# Editing a nanobody against a CENP-V/GFA domain-containing protein

The target was a CENP-V/GFA domain-containing protein from Alphaproteobacteria.

Target sequence: MSDGATLTGGCLCGAVRYQVAEQPMGVVNCHCGQCRRFHGHFGAYITIPRETVAVSDADGALSWYRSSAKARRGFCSRCGSSLFWSGDESDLLDVAAGSLDQPTGLATLRHIHVADKADYYMIDDGLERFPQGAPEPP

Starting nanobody, numbered sequentially rather than by an antibody scheme: QLQLVESGGGLVQAGGSMRLSCAASGTIGYYTVGWHRQAPGKQRELVAKIILIYTFYDDSVKGRFTISRDNTKNTVYLQMNSLKVEDTAVYYCAARKGSYVKEYYWGQGTQVTVSS

A model of the two together, with the target as the first chain:
């Protein structure tokens, strides 16, 4: 165990597990239509360099759905848990925050794609909201 | 096409410091940007890289070199402290975006010479 730098997680059934070797910045909530359909509400992600993620999947349960021309979504084929979002043009991997083992020590940072938000809930946490994607980080 | 221009190289005595700059022609906040170096007769090697807030260093420079970025200026820096003669090389800035894209953008290089 490292000094709090390593997080772990996986799917509901345990067939797909992973470790993250770096402390994430925090959680970003994506309210776009694809995330709504894929996650059943909105997508909550940590964004980390893919090289810092080690996946254990001895039974081959991790499956990928190509959700757009330039991105695919990882999920467990046995239990259906959403795990990853992977953009083709990035060395980063988005990991579903809900698949992380508790406690994470993380907090929500901001909301993106709020222009596409569903009508059945409100965002009232006072965090930054972007109608589309987030601006380039500072 | 992303263009990268290095600056800041030159002659410095061992033990000294120098800062290199890599100015990009466009936004680089989601790119992996790295500094590579090539000493005479040697292969080009990665020295340091940055993506978002995450930094990675070759063991030979840990504790002496610091990579940083200023996305408002589309610029990545390499602060080099406690320089050694062995650090003498042409330093290249490189940027890429995405594991599935074979495009890699390189600057022209800047010479760093460390004299004893």
């Amino acid at each position: 165990m490292s000094d709090g730098a390593t997080l772990t997680g996986g799917c509901l059934c345990g067939a797909v597990r992973y470790q993250v070797a770096e402390q994430p910045m925090g959680v970003v909530n994506c309210h776009c239509g694809q995330c709504r359909r894929f996650h059943g509400h909105f997508g909550a992600y940590i964004t980390i360099p893919r090289e810092t993620v080690a996946v254990s999947d001895a039974d081959g349960a991790l499956s990928w759905y190509r959700s757009s021309a330039k991105a695919r979504r990882g999920f467990c084929s046995r239990c259906g848990s959403s795990l990853f979002w992977s953009g083709d043009e990035s060395d980063l991997l988005d990991v579903a925050a809900g698949s992380l083992d508790q406690p994470t020590g993380l907090a929500t940072l901001r909301h993106i794609h709020v222009a596409d938000k569903a009508d059945y809930y409100m965002i009232d946490d006072g965090l930054e909201r972007f109608p589309q994607g987030a601006p380039e980080p500072p | 096409q992303l263009q990268l221009v290095e600056s800041g190289g030159g002659l410095v005595q061992a033990g000294g410091s120098m800062r290199l700059s890599c100015a990009a022609s466009g936004t680089i906040g989601y790119y992996t940007v790295g500094w590579h170096r090539q000493a005479p007769g040697k292969q080009r090697e990665l020295v340091a890289k940055i993506i978002l807030i995450y930094t990675f260093y070759d063991d030979s420079v840990k504790g002496r070199f610091t990579i940083s970025r200023d996305n408002t200026k589309n610029t990545v820096y390499l602060q080099m402290n406690s320089l050694k003669v062995e650090d003498t090389a042409v330093y290249y800035c490189a940027a890429r975006k995405g594991s599935y894209v074979k495009e890699y953008y390189w600057g022209q290089g800047t010479q760093v010479t460390v004299s004893s």

Every structure and outcome here was computed from predicted interfaces, and none was measured.

## CDR1 and CDR2, beside the target's Glu136 and Pro49

The first trial put arginine in place of the binder's Gly29, in CDR1, and isoleucine in place of Val101, in CDR3. With these edits, the complex was predicted to be weaker. The backbone of Gly29 had hydrogen-bonded to the target's Glu136, and Val101 had rested against target Glu89. Arginine near a glutamate might seem attractive, but the variant could not be placed reliably on the target. Losing glycine's backbone freedom may have mattered, though neither edit was tested alone. The starting design remained the current lead.

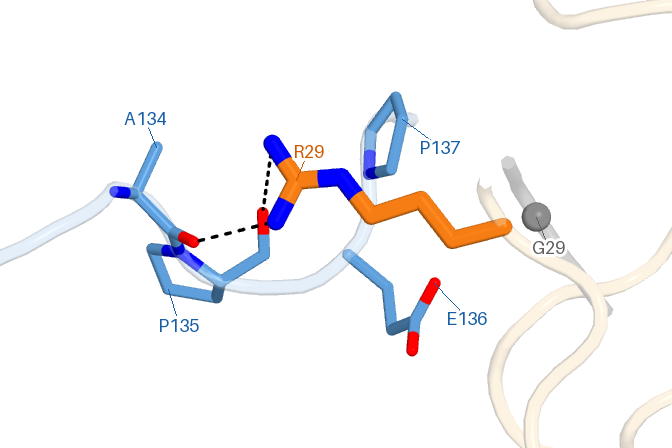
Arginine in place of Gly29, with the old side chain gray, the new one orange, and target residues Ala134 to Pro137 blue. Here and below, any dashes link polar atoms that lie close in one sampled model; the text follows the consensus of the predictions, so the two can differ.

Methionine in place of the binder's Ile51, in CDR2, was a probable impairment, and a large one. Isoleucine had nestled against the target's Pro49, Asp91 and Leu92, whereas the variant had no dependable bound arrangement. Methionine is also hydrophobic, but it is longer, unbranched and more flexible, which suggested that this spot selected for shape as well as greasiness.

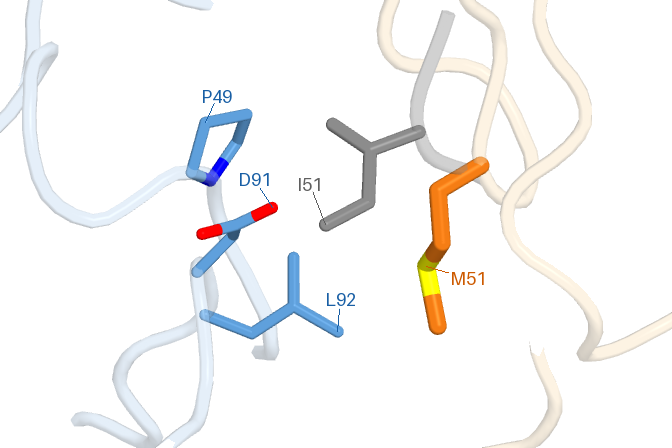
Methionine in place of Ile51, with target Pro49, Asp91 and Leu92.

The next trial tested phenylalanine in place of Ile51. Predicted affinity for the target worsened sharply. The binder's position became uncertain, so no new contacts could be read. A rigid ring may have been too bulky for the space that isoleucine filled between target Pro49 and Leu92.

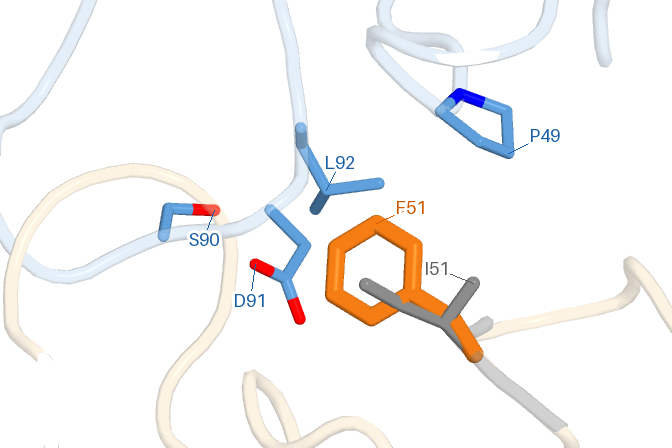
Phenylalanine in place of Ile51, overlaid on the earlier pose beside target Pro49, Ser90, Asp91 and Leu92.

Leucine in place of Ile51, with threonine in place of Val101, was set against the current lead, and the predicted advantage went to the lead by a wide margin. Neither the packing around target Pro49 nor that on target Glu89 could be confirmed in the variant. Leucine matches isoleucine in size but branches farther from the backbone, so the result fitted a strict shape preference, although the threonine could have contributed.

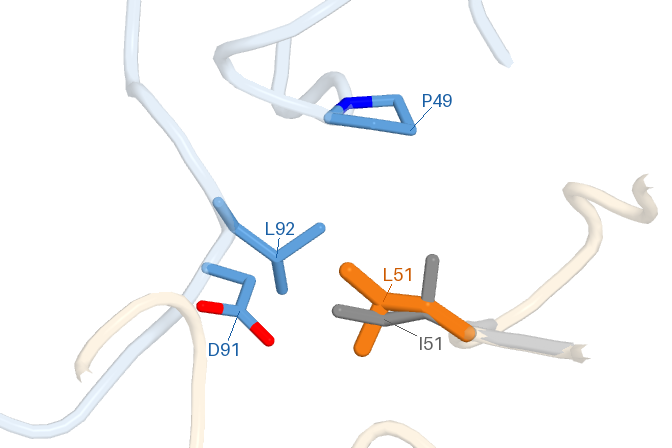
Leucine in place of Ile51, overlaid on the earlier pose beside target Pro49, Asp91 and Leu92.

## The target's proline-rich tail and acidic loop

When asparagine was introduced in place of the binder's Tyr30, and leucine in place of Tyr100, the modelled complex was far weaker. Tyr30, in CDR1, had lain against Glu136 and Pro137 in the target's tail, while Tyr100, in CDR3, had leaned on Asp88 in its acidic loop. No trustworthy placement emerged afterward. Aromatic rings pack well on proline, so lost ring surface was a plausible cause, but both rings were removed at once.

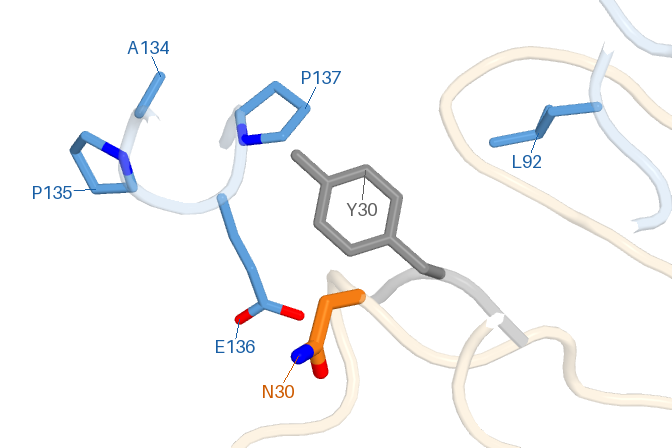
Asparagine in place of Tyr30, with target Leu92 and Ala134 to Pro137.

Tyrosine in place of the binder's Arg96, in CDR3, amounted to a probable severe impairment. The arginine had formed a salt bridge with target Asp91, and without it the binder found no convincing position. Neutral tyrosine cannot supply that charge pairing, so this single edit pointed to the salt bridge as a likely anchor.

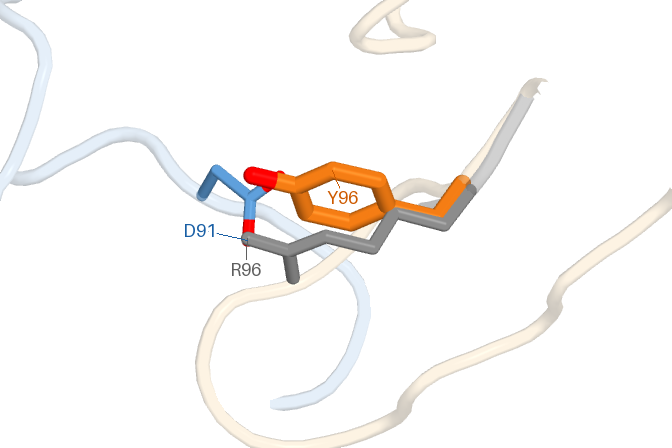
Tyrosine in place of Arg96, overlaid on the earlier pose beside target Asp91.

Next came alanine in place of the binder's Thr32, in CDR1, and arginine in place of Tyr100. Computed affinity worsened greatly. Thr32 had hydrogen-bonded to target Asp91, and alanine has no hydroxyl to offer. Arginine might have paired with target Asp88, where Tyr100 had packed, but the structure was too uncertain to show this. Either edit could have caused the loss.

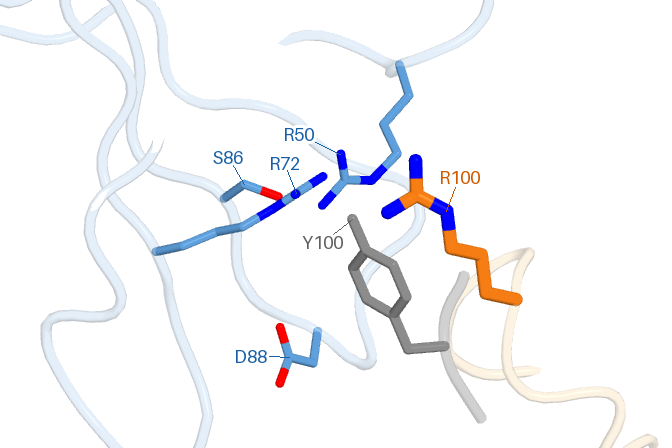
Arginine in place of Tyr100, with target Arg50, Arg72, Ser86 and Asp88.

Tryptophan in place of the binder's Tyr30, with leucine in place of Lys97 in CDR3, was compared with the current lead, and the predicted advantage went to the variant. Trp30 kept the packing on target Glu136 and Pro137 and added a hydrogen bond to the backbone of Pro135. Lys97 had only grazed target Glu89 and Ser90, and Leu97 made no lasting contact.

Elsewhere, the binder's Tyr54 moved its hydrogen bond from the backbone of target Thr47 to that of Gln23. Binder Thr27 lost its packing on target Glu136, and binder Asn71 lost its bond to the backbone of target Pro137. Tryptophan's broad ring and NH donor plausibly suited a tail rich in prolines and backbone carbonyls, though its share of the gain was not isolated. Both edits were carried forward.

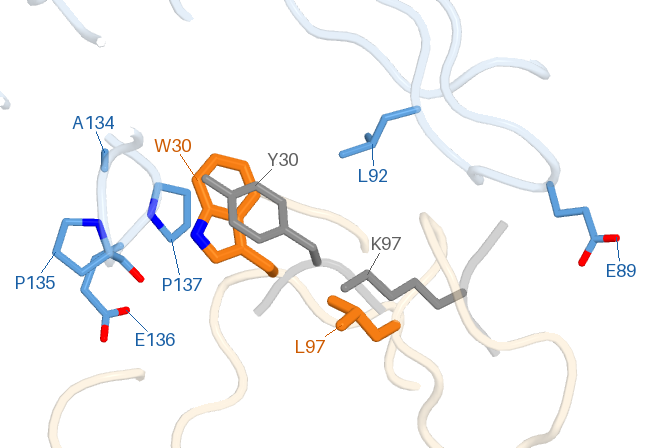
Tryptophan in place of Tyr30 and leucine in place of Lys97, with target Glu89, Leu92 and Ala134 to Pro137.

With threonine in place of the binder's Ile51 and serine in place of Gly98, in CDR3, the complex was predicted to be much weaker. In the current lead, Ile51 sat against target Pro49 and Leu92, and Gly98 skimmed the target loop from Asp88 to Asp91. The variant's placement was unresolved. Threonine branches like isoleucine but is smaller and polar, which may have spoiled the hydrophobic fit; serine may also have restricted CDR3.

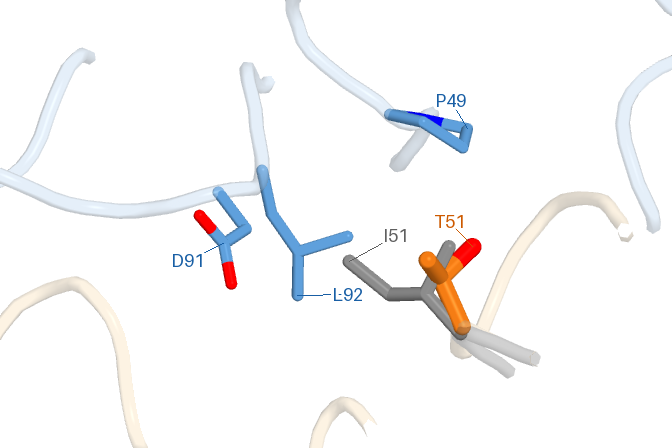
Threonine in place of Ile51, overlaid on the earlier pose beside target Pro49, Asp91 and Leu92.

Serine in place of the binder's Val101 was a probable improvement. In the current lead, valine no longer held a consistent contact, and serine only brushed target Glu89, so the contacts did not explain the gain. A small polar residue may simply have sat more comfortably beside the acidic loop. The isoleucine and threonine tried here earlier were both branched like valine, but each had come with another edit. Ser101 joined the current lead.

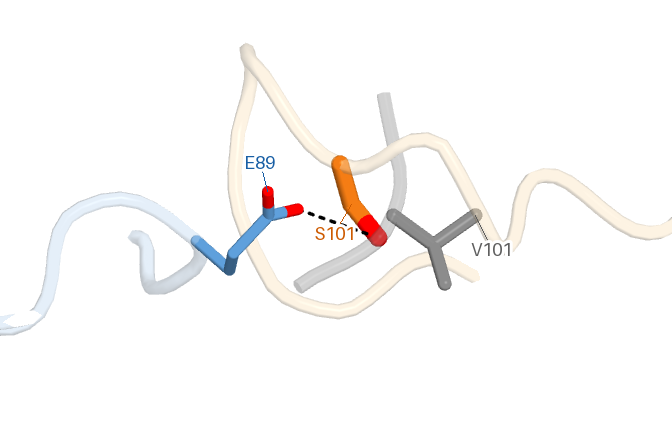
Serine in place of Val101, with target Glu89.

The following trial put leucine in place of the binder's Trp30 and histidine in place of Leu97. Expected affinity fell steeply. By then Trp30 was packing against target Leu92, Glu136 and Pro137 and hydrogen-bonding to the backbones of Ala134 and Pro135, while Leu97 had no regular partner. The variant yielded no reliable complex. Leucine has neither the ring nor a side-chain donor, making position 30 the likelier cause without clearing the histidine.

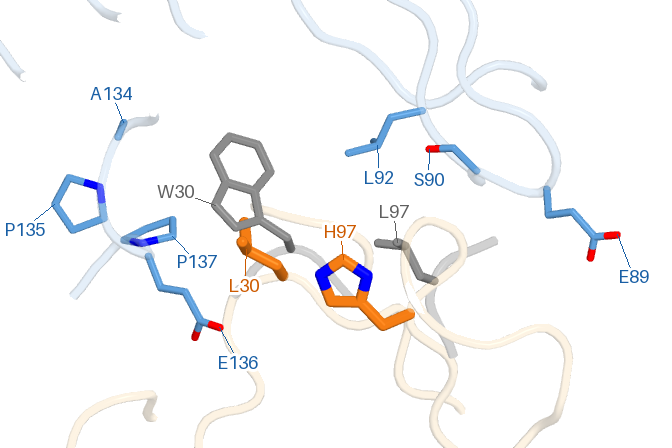
Leucine in place of Trp30 and histidine in place of Leu97, with target Glu89, Ser90, Leu92 and Ala134 to Pro137.

## CDR2 near the target's Met25, and the flanks of CDR3

Glycine in place of the binder's Ile53, in CDR2, was weighed against the current lead, and predicted binding favored the lead. Isoleucine had pressed against target Met25, which glycine scarcely reached. The binder's Tyr54 picked up packing on Met25 and a hydrogen bond to the backbone of target Thr47, while Trp30 lost its bond to target Ala134. The new contacts apparently did not repay the loss of a hydrophobic side chain, and glycine may also have loosened the loop.

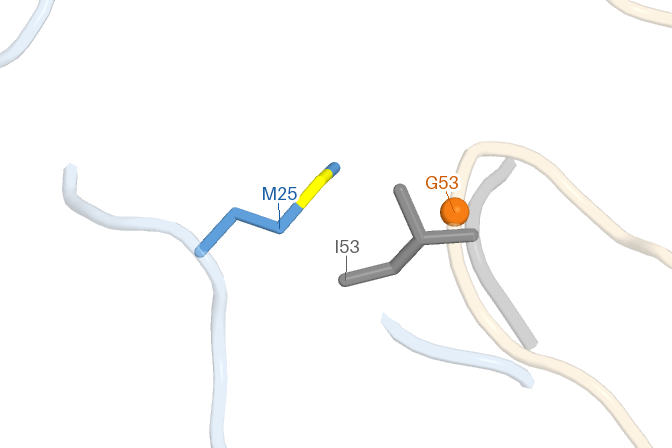
Glycine in place of Ile53, with target Met25.

When threonine was introduced in place of the binder's Tyr54, and aspartate in place of Ser99 in CDR3, the computed complex was far weaker. Tyr54 had lain against target Glu22 and Pro49 and bonded to the backbone of Gln23, whereas Ser99 had no persistent contact. The variant could not be positioned with confidence. Threonine was probably too short to do tyrosine's work, and aspartate may have been repelled by the acidic loop; the trial could not separate these effects.

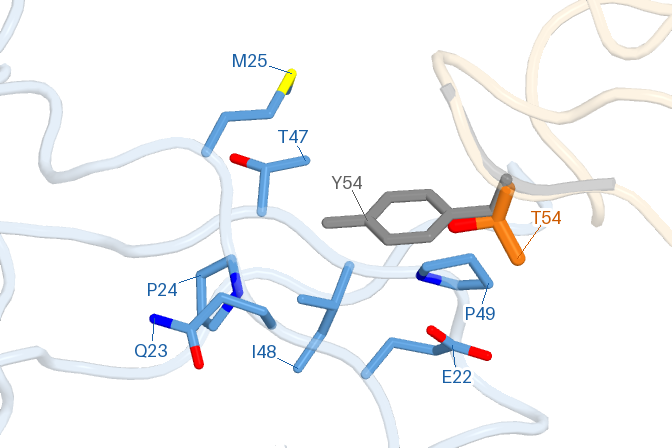
Threonine in place of Tyr54, overlaid on the earlier pose beside target Glu22 to Met25 and Thr47 to Pro49.

Proline in place of the binder's Thr55, in CDR2, together with threonine in place of Tyr104, in CDR3, was a probable improvement. Neither position engaged the target steadily before or after, and the only new contact was packing of binder Thr32 against target Asp91. The effect therefore seemed indirect: proline may have stiffened CDR2, or threonine may have changed how CDR3 settled. Both edits were kept in the current lead.

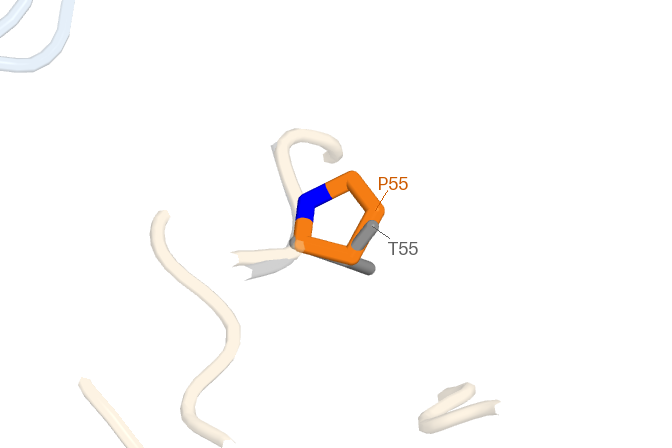
Proline in place of Thr55, with no target residue near enough to be drawn.

Another trial tested isoleucine in place of the binder's Gly98 and histidine in place of Lys102, both in CDR3. Predicted affinity worsened. Ile98 kept the backbone hydrogen bonds that glycine had by then formed with target Ser90 and Asp91, and added packing on Leu92. His102 still lay against target Glu89 but lacked lysine's salt bridge, as expected of a mostly neutral side chain.

The binder also lost the packing of Thr32 on target Asp91, that of Leu52 on target Thr47, and Arg96's hydrogen bond to the backbone of target Glu89. These losses together seemed to outweigh the new hydrophobic contact, though neither edit could be blamed alone. Neither was kept.

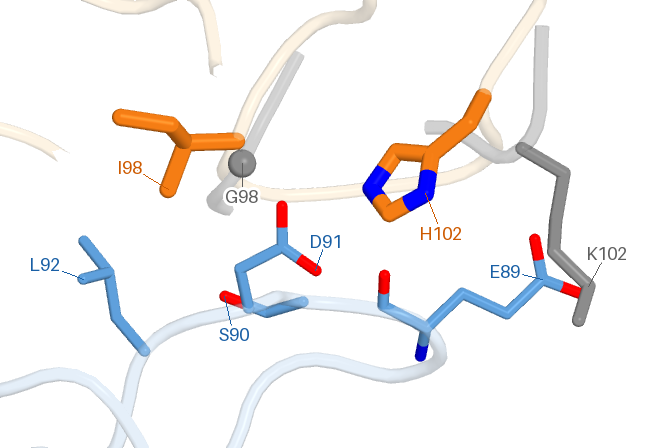
Isoleucine in place of Gly98 and histidine in place of Lys102, with target Glu89, Ser90, Asp91 and Leu92.

## The whole interface

The best design overall carried Trp30, Pro55, Leu97, Ser101 and Thr104. It was predicted to bind far better than the starting nanobody, and its interface was modelled with confidence.

Final sequence: QLQLVESGGGLVQAGGSMRLSCAASGTIGWYTVGWHRQAPGKQRELVAKIILIYPFYDDSVKGRFTISRDNTKNTVYLQMNSLKVEDTAVYYCAARLGSYSKETYWGQGTQVTVSS

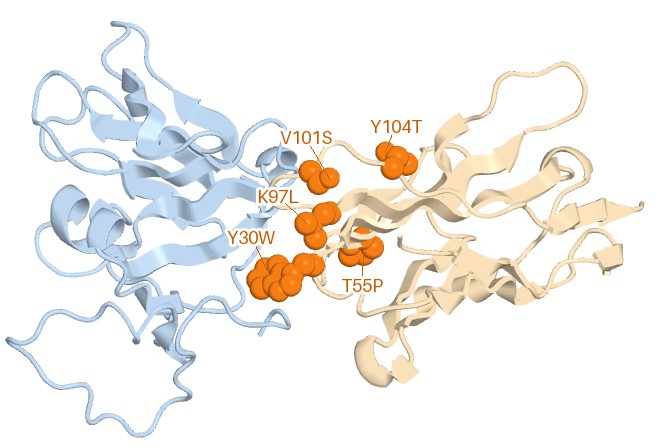
The final complex, with the target pale blue, the binder pale orange, and side chains that differ from the start as orange spheres.

Against the target's tail, the predictions favored a large aromatic with a hydrogen-bond donor at binder position 30. In CDR2 they favored a closely fitted hydrophobic surface: isoleucine at 51 against target Pro49, a nonpolar side chain at 53 against target Met25, and probably tyrosine at 54. The binder's Leu52 and Phe56 extended that surface, and its Lys49 paired with target Glu51, but these were never edited.

At the target's acidic loop, the predictions favored positive charge and hydrogen bonds, most clearly binder Arg96 on target Asp91. Paired edits also hinted at the value of a hydroxyl at binder position 32 and a lysine at 102. At the margins, a small serine was favored at 101, as was the combination of Pro55 and Thr104.

The edits to avoid, on these predictions, were reshaping Ile51, removing the charge of Arg96 and stripping the side chain from position 53. Less certainly, they included trading away the aromatic rings at 30, 54 and 100 and replacing the glycines at 29 and 98.